# Side-chain replacements in an antibody Fv against a DUF5329 protein

The target is the DUF5329 domain-containing protein from the Solemya elarraichensis gill symbiont.

Target sequence: MEQVLKKAVNFSALIIVSSASAGLQPAEQEAIDHLLNFVSQTDCKINRNGSYHDGPEAVAHIQKKYDYFKDKIGSAEEFIDYSATKSAMSGKYYLVQCGQEEPGTTREWLLDELGNYRSRKN

Starting Fv, numbered sequentially along each chain: VH: EVQLLESGGDLIQPGGSLRLSCAASGVTLSKYYMSWVRQAPGKGLEWVSIILDSGETYYADSVKGRFTISRDNSKNTLYLQMHSLRAEDTAVYYCARSDDVKGMDVWGKGTTVTVSS VL: DIVMTQSPSFLSASVGDRVTITCRASQGIGFILAWYQQKPGKAPKLLIQAAGKLQSGVPSRFSGSGSGTEFTLTISSLQPEDFATYYCQQHASVPLTFGQGTKVEIK

Modelled complex:
């Protein structure tokens, strides 16, 4: 009884993935790629373990963690939690400093951008 | 090939001082986290100290104030300076490489510290 | 501090047996857990990272699973070279902590 198929054009297609596959849905992969690009282009500084890094340095570190945890990551939110939230060994949260504003966490910063991205896609 | 080689273990009396060294080859230590882990005879593994790639350091409570981890980037060598040694510091001391995502994927062979009167 | 508790502390097994070792964390650590093998007189060797990711060169009879606070290491068919002590370790926060170890001996 398959009524779906209304087709793949112009509808938000439901991603159909077997739960046994460790794969990421295409829409989630696109969101993760957006977040990586967002970090790489930022003028903000990322504090990791007390040291400040620019966008390219920060994204290189986050990419390394993403590659390491890739088979555990099933969503953009999990990407943020595992790759861009805190140092595993020290337990310190990554901070982002934009201009003269109070630093916030990279987790909140990236969750905000994820929401903006998803709103623009609709 | 990445290799770590500890040295400086010795027999010493309580209250004494020692400095352990860990010479690295095939890797730039300052790009990684480096730990000292010890194992008393017949006992399990005990983390002692870590220095992060940023240079920030942390210590187990049992050694805080007595031990200092440091790194000489020009010699690619990790150190553990130990003061006020006690009998319970008797152990094989390993250096080990890790990073933010990896566990300790490279270990040295260990150096033995014996604190006995 | 996050306390890591292994069970059992000691087990006796025969070649070919399936062996399961459990590790419990006192606080959630996600899957930031490693397993090490140590043979007498040798340094520990990393077997598994991220609770289930095998290191290069580790035989496929080793597997790991779990997240949060409960983790297992399984050896599907024990071989003579697998008689050793096994440690779990969290590296989600300092101080880094190891389980007390599980010694696997030949029956």
């Amino acid at each position: 009884m398959e009524q779906v198929l209304k087709k793949a054009v112009n509808f938000s297609a439901l991603i159909i993935v077997s739960s046994a596959s460790a794969g990421l849905q295409p829409a989630e992969q696109e969101a993760i790629d957006h977040l990586l690009n967002f970090v790489s282009q930022t003028d903000c500084k990322i504090n990791r373990n007390g040291s400040y890094h620019d966008g390219p340095e920060a994204v290189a570190h986050i990419q390394k963690k993403y590659d390491y945890f890739k088979d555990k990551i099933g969503s953009a939110e999990e990407f943020i939690d595992y790759s861009a939230t805190k140092s595993a060994m020290s337990g310190k949260y990554y901070l982002v400093q934009c201009g003269q504003e109070e630093p916030g966490t990279t987790r909140e910063w990236l969750l905000d951008e994820l929401g903006n991205y998803r709103s623009r896609k609709n | 090939e990445v290799q770590l080689l500890e040295s400086g273990g010795d027999l010493i009396q309580p209250g004494g001082s020692l400095r352990l060294s860990c010479a690295a080859s095939g890797v730039t230590l300052s790009k990684y986290y480096m730990s000292w882990v010890r194992q008393a005879p017949g006992k399990g593994l005990e983390w002692v100290s870590i220095i992060l790639d940023s240079g920030e350091t942390y210590y187990a409570d049992s050694v805080k104030g007595r031990f200092t981890i440091s790194r000489d980037n020009s010699k690619n060598t990790l150190y553990l300076q130990m003061h006020s040694l006690r009998a319970e510091d008797t152990a094989v001391y390993y250096c080990a490489r890790s990073d933010d995502v990896k566990g300790m994927d490279v270990w040295g062979k260990g150096t033995t510290v014996t604190v006995s009167s | 501090d996050i306390v890591m508790t292994q069970s059992p502390s000691f087990l006796s097994a025969s070649v070919g047996d399936r062996v399961t070792i459990t590790c419990r964390a006192s606080q959630g650590i996600g899957f930031i857990l490693a397993w090490y093998q140590q043979k007498p007189g040798k340094a520990p060797k990393l077997l598994i990272q991220a609770a289930g990711k095998l290191q290069s060169g580790v035989p496929s009879r080793f597997s790991g699973s779990g997240s949060g606070t409960e983790f297992t290491l399984t050896i599907s068919s024990l071989q003579p070279e697998d008689f050793a002590t096994y440690y779990c370790q969290q590296h989600a926060s300092v101080p880094l902590t190891f389980g007390q170890g599980t010694k696997v001996e030949i029956k």

Every effect below comes from comparing predicted interfaces, so structures and outcomes alike are computed, not measured.

## Mutant 1

The starting Fv, our first template, receives light-chain A to W at position 50 (CDR-L2) and L to F at position 96 (CDR-L3). The pair is predicted to weaken binding. Originally, A50 rests against target Y68 and F69, and L96 against target M89. The mutant cannot be placed reliably, so crowding by the larger rings is only a guess.

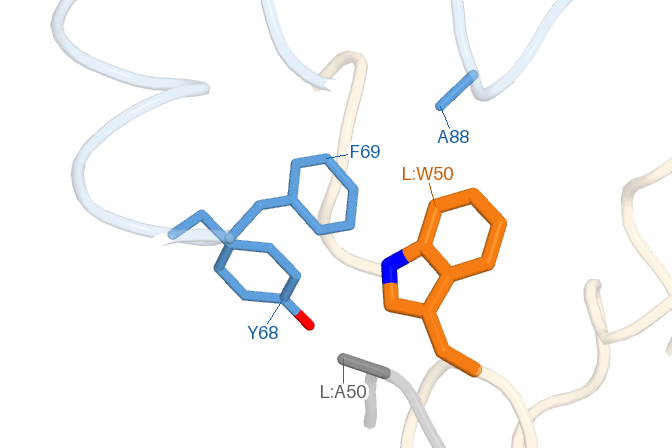
Light-chain A to W at position 50, with the old side chain gray, the new one orange, and target Y68, F69 and A88 blue. Each close-up shows one of several predicted models, with close polar atoms joined by dashes; a bond that most other predictions lack is treated as absent in the text.

## Mutant 2

Heavy-chain S to N at position 54 (CDR-H2) accompanies light-chain L to W at position 96. Predicted affinity decreases sharply. In the template, S54 hydrogen-bonds to the backbone of target N49, while L96 meets target M89. Either site may lack room for more bulk, but no dependable structure emerges to show this.

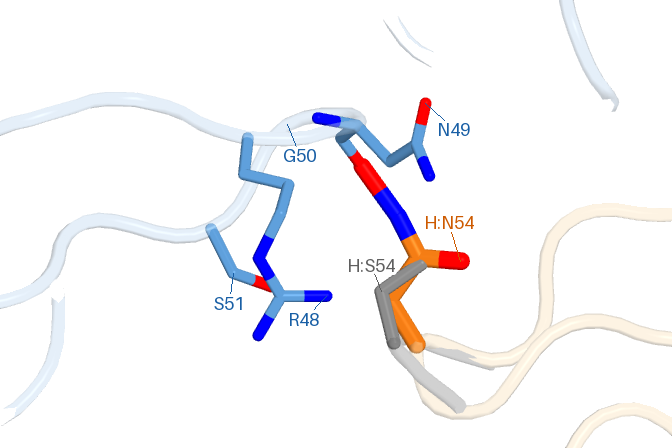
Heavy-chain S to N at position 54, with target R48, N49, G50 and S51.

## Mutant 3

The heavy chain takes Y to D at position 33 (CDR-H1) and Y to F at position 58 (CDR-H2). This mutant underperforms in silico. Template Y33 hydrogen-bonds to target N49 and S87 and lies against M89; heavy-chain Y58 touches target S90. Aspartate probably cannot match tyrosine's reach, though the new geometry is uncertain.

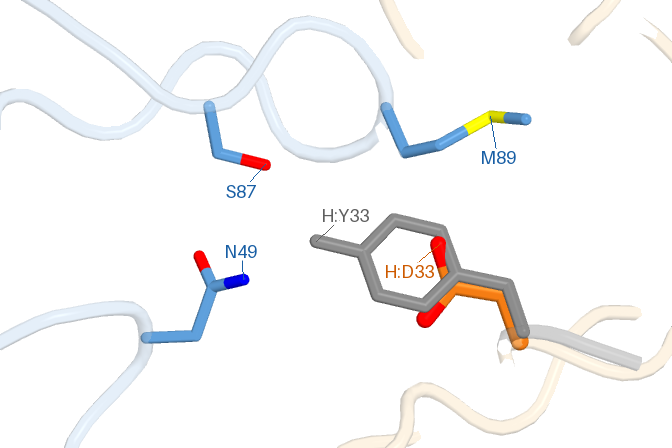
Heavy-chain Y to D at position 33, with target N49, S87 and M89.

## Mutant 4

Heavy-chain D to R at position 53 (CDR-H2) and V to F at position 101 (CDR-H3) bring a large predicted loss. D53 had formed a salt bridge with target R48, and V101 had nestled among target K65, Y68 and F69. Without a trustworthy pose, repulsion between arginines and crowding by phenylalanine both remain plausible.

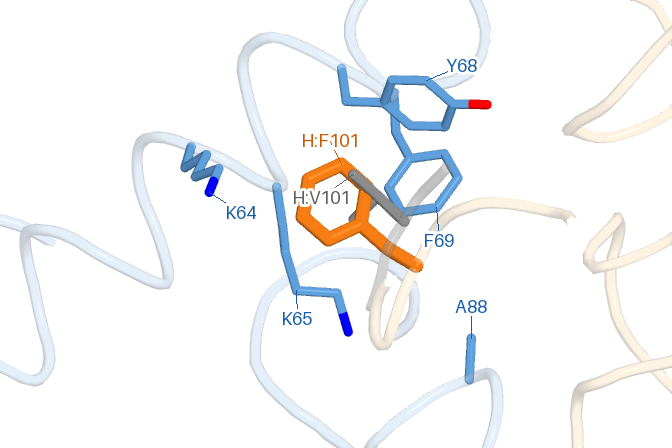
Heavy-chain V to F at position 101, with target K64, K65, Y68, F69 and A88.

## Mutant 5

The replacements are heavy-chain E to Q at position 56 (CDR-H2) and K to F at position 102 (CDR-H3). Predicted affinity is essentially unchanged, and the template stays. Neutral Q56 loses the salt bridge to target K92, while F102 contacts target K64 and K65 as well as the original Y68. The pose shifts, pairing heavy-chain K31 with target E57, so gains may offset losses.

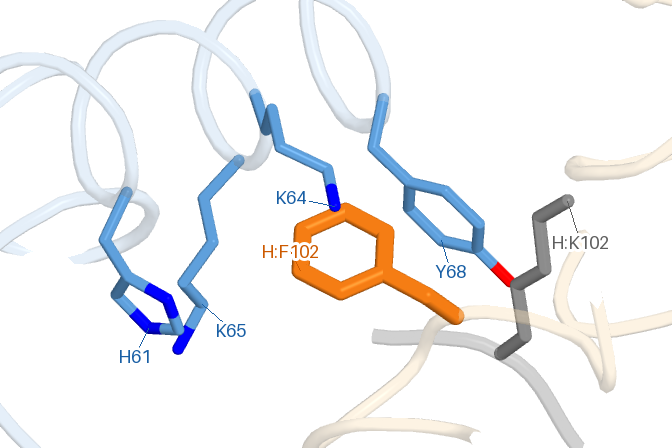
Heavy-chain K to F at position 102, with target H61, K64, K65 and Y68.

## Mutant 6

In CDR-L3, light-chain A to I at position 92 joins L to F at position 96. Together they are predicted to impair binding severely. A92 only grazed target A88, whereas L96 sat against target M89; their successors cannot be located with confidence. Every aromatic tried at position 96 accompanies a loss, suggesting limited space, although none is tested alone.

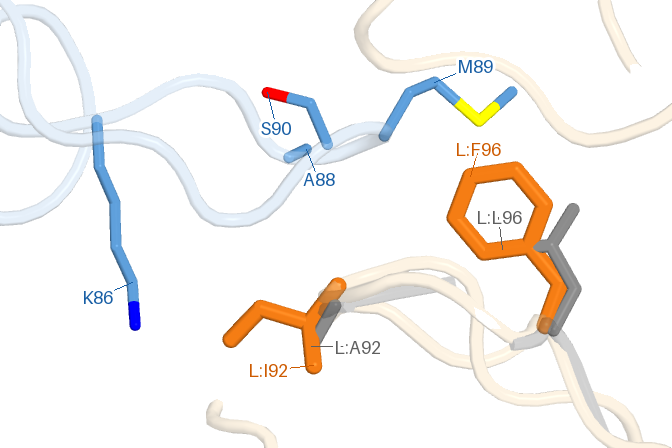
Light-chain A to I at position 92 and L to F at position 96, with target K86, A88, M89 and S90.

## Mutant 7

Heavy-chain V to P at position 101 comes with light-chain V to L at position 94 (CDR-L3). The predicted gain is large, and this mutant becomes the template. P101 stays against target K65, Y68 and F69, although valine's backbone hydrogen bond to Y68 disappears. The longer L94 adds nonpolar contact with target M89. That packing, a loop stiffened by proline, or both could be responsible.

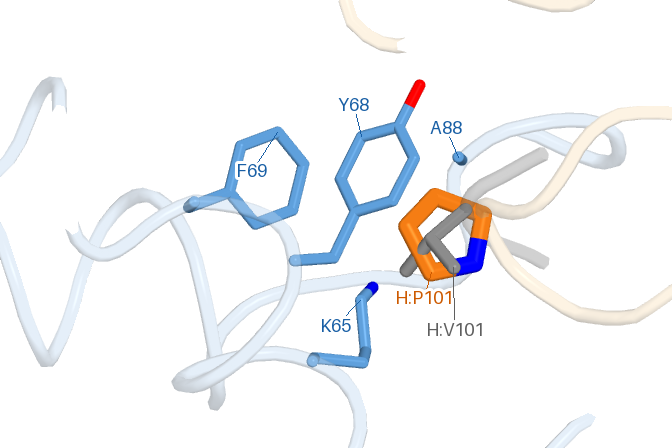
Heavy-chain V to P at position 101, with target K65, Y68, F69 and A88.

## Mutant 8

Heavy-chain D to Y at position 99 (CDR-H3) is paired with light-chain I to W at position 32 (CDR-L1). The mutant underperforms heavily in silico. Template D99 forms a salt bridge with target K64, and light-chain I32 leans on target F69. Lost charge and added bulk are reasonable suspects, but the modelled complex is too uncertain to inspect.

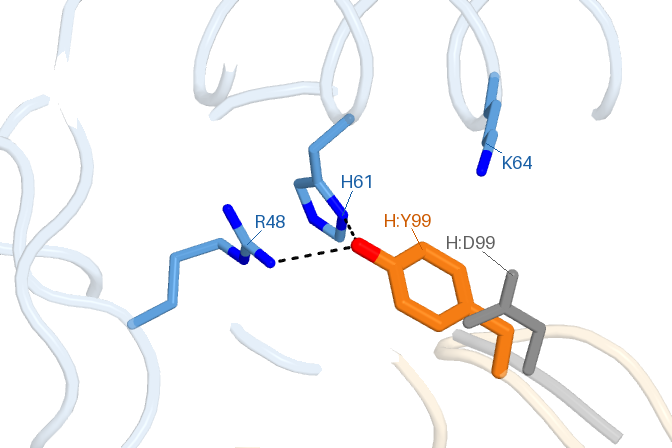
Heavy-chain D to Y at position 99, with target R48, H61 and K64.

## Mutant 9

The light chain takes G to D at position 30 (CDR-L1) and H to N at position 91 (CDR-L3). Predicted affinity increases, and both enter the template. Where glycine had no stable contact, D30 forms a salt bridge with target K72 and a hydrogen bond with Y82. Light-chain N91 settles against target M89, which histidine only brushed. Either the new charge pair or the closer fit may contribute.

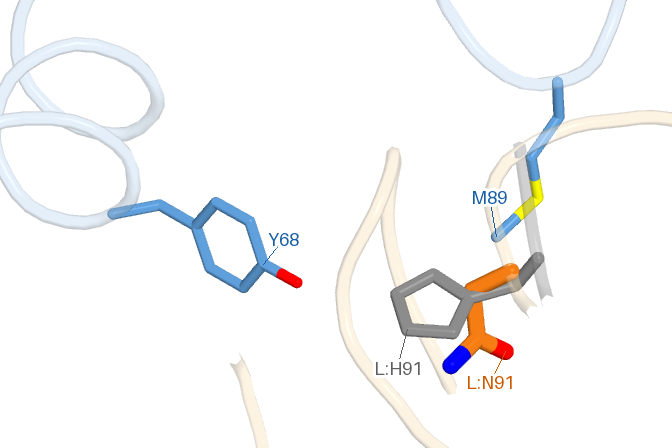
Light-chain H to N at position 91, with target Y68 and M89.

## Mutant 10

Heavy-chain Y to G at position 33 and light-chain L to A at position 33 (CDR-L1) are predicted to weaken binding. Glycine gives up tyrosine's hydrogen bond to target N49 and its packing with M89, while the light-chain residue skims target Y68 either way. Heavy-chain D100 also loses its salt bridge to target K65. The missing tyrosine seems the likelier cause, though it is not isolated.

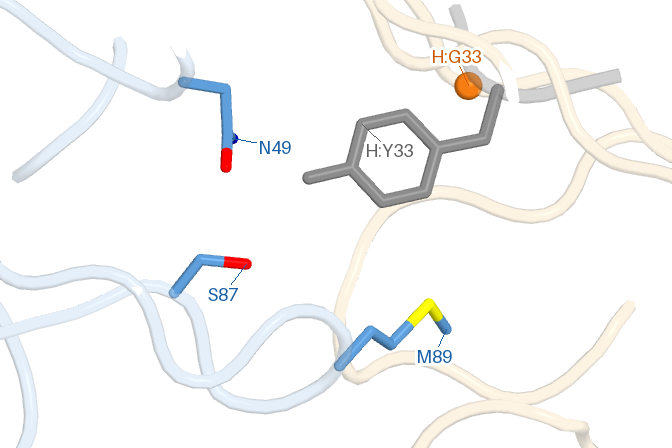
Heavy-chain Y to G at position 33, with target N49, S87 and M89.

## Mutant 11

With heavy-chain D to Q at position 99 and light-chain A to M at position 92, predicted affinity decreases steeply. Q99 touches target K64 but cannot form the salt bridge. Light-chain M92, like alanine, hardly reaches target A88 and M89, yet nearby light-chain L94 loses its backbone hydrogen bond to M89. Lost charge and a disturbed CDR-L3 may both matter.

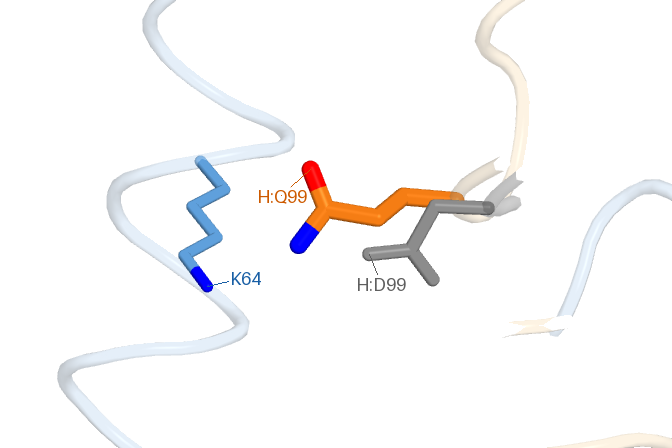
Heavy-chain D to Q at position 99, with target K64.

## Mutant 12

CDR-H2 receives heavy-chain L to T at position 52 and Y to E at position 58. A large predicted loss follows. L52 lay against target N49, and Y58 lightly touched target S90 and K92; neither successor holds a contact. Heavy-chain S54 and E56 also lose their respective bonds to target N49 and K92, suggesting that the replaced residues help position the loop.

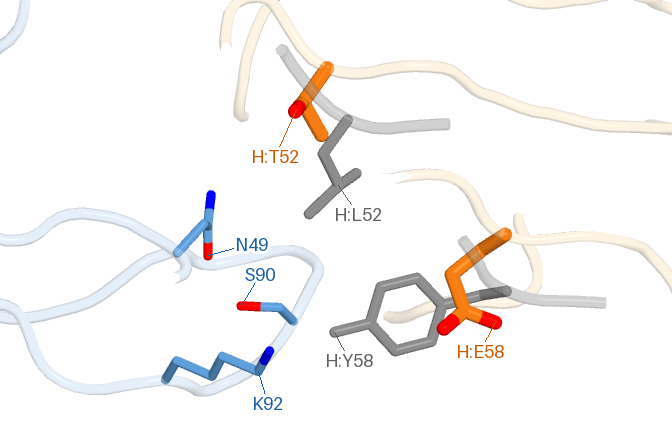
Heavy-chain L to T at position 52 and Y to E at position 58, with target N49, S90 and K92.

## Mutant 13

Light-chain I to L at position 32 and S to N at position 93 (CDR-L3) are predicted to impair binding. In this template I32 contacts target Y68 and F69, but L32 keeps only F69. Position 93 stays marginal, while light-chain N91 loses its packing with target M89. Side-chain branching may matter here even when size is conserved.

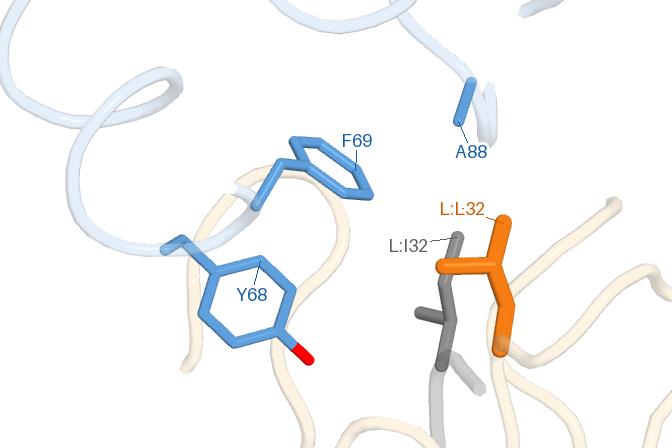
Light-chain I to L at position 32, with target Y68, F69 and A88.

## Mutant 14

Heavy-chain D to W at position 100 (CDR-H3) accompanies light-chain A to I at position 50. The pair is predicted to weaken binding greatly. Template D100 pairs with target K65 and hydrogen-bonds to the backbone of A88 and M89, while light-chain A50 abuts target Y68. No reliable pose results, but tryptophan presumably cannot sustain that polar network, and isoleucine may crowd Y68.

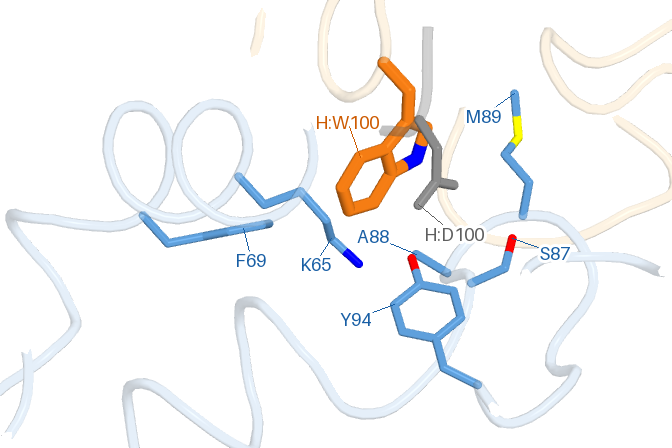
Heavy-chain D to W at position 100, with target K65, F69, S87, A88, M89 and Y94.

## Mutant 15

Heavy-chain D to E at position 99 joins light-chain F to I at position 31 (CDR-L1). This mutant outperforms the template in silico and replaces it. E99 preserves the salt bridge to target K64, and I31 preserves packing with target F69 and K72. Heavy-chain P101 gains contact with target K65, but such similar contacts do not clearly explain the improvement.

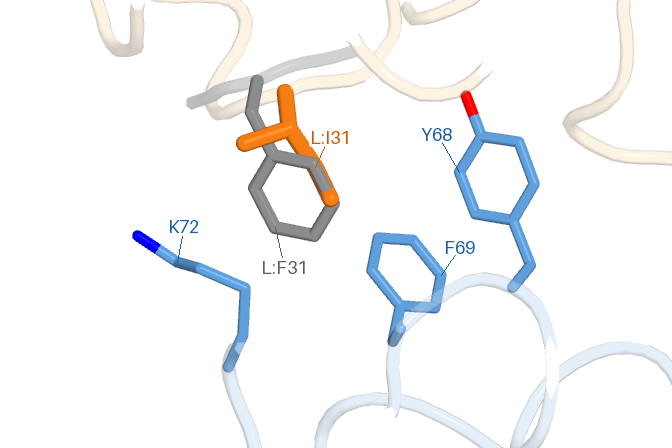
Light-chain F to I at position 31, with target Y68, F69 and K72.

## Mutant 16

The heavy chain takes Y to W at position 33 and G to P at position 103 (CDR-H3). The result is a predicted loss. W33 still meets target M89 but lacks tyrosine's hydrogen bonds to N49 and S87. Heavy-chain D100 and light-chain L94 also lose hydrogen bonds to the target M89 backbone. Position 103 has no lasting target contact in either form, though proline could reshape the loop.

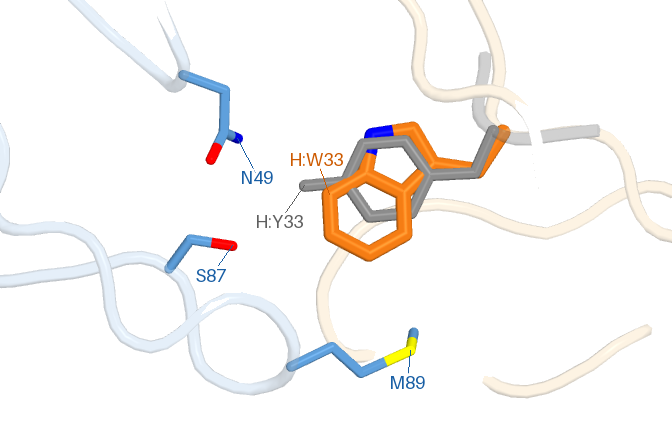
Heavy-chain Y to W at position 33, with target N49, S87 and M89.

## The final design and what the target wants

Mutant 15 is the best overall, with a confidently modelled interface and a large predicted gain over the start. It carries heavy-chain E99 and P101 and light-chain D30, I31, N91 and L94.

Final sequence: VH: EVQLLESGGDLIQPGGSLRLSCAASGVTLSKYYMSWVRQAPGKGLEWVSIILDSGETYYADSVKGRFTISRDNSKNTLYLQMHSLRAEDTAVYYCARSEDPKGMDVWGKGTTVTVSS VL: DIVMTQSPSFLSASVGDRVTITCRASQGIDIILAWYQQKPGKAPKLLIQAAGKLQSGVPSRFSGSGSGTEFTLTISSLQPEDFATYYCQQNASLPLTFGQGTKVEIK

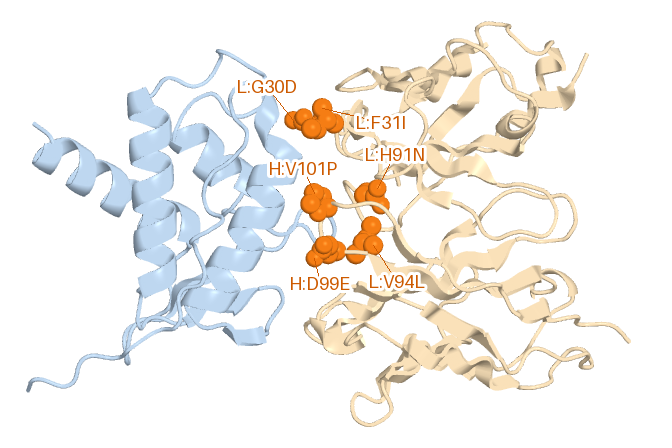
The final complex, with the target pale blue, the binder pale orange, and side chains that differ from the start as orange spheres.

The predictions favor acidic side chains opposite the target's basic ones: heavy-chain D53, E99 and D100 face R48, K64 and K65, respectively, and light-chain D30 faces K72. Either acid forms the bridge at position 99, while the one from heavy-chain E56 to target K92 appears more negotiable.

They also favor compact, nonpolar packing around target Y68 and F69, from heavy-chain P101 and light-chain I31, I32 and A50. Target M89 is met by light-chain N91, L94 and L96 and by heavy-chain Y33, which offers both a ring and hydrogen bonds. Heavy-chain L52 and the small, polar S54 hold target N49.

Because replacements came in pairs, individual preferences remain inferences. With that caution, the predictions argue against removing the acids at heavy-chain positions 53, 99 and 100, replacing heavy-chain Y33, or adding bulk at light-chain positions 32, 50, 92 and 96.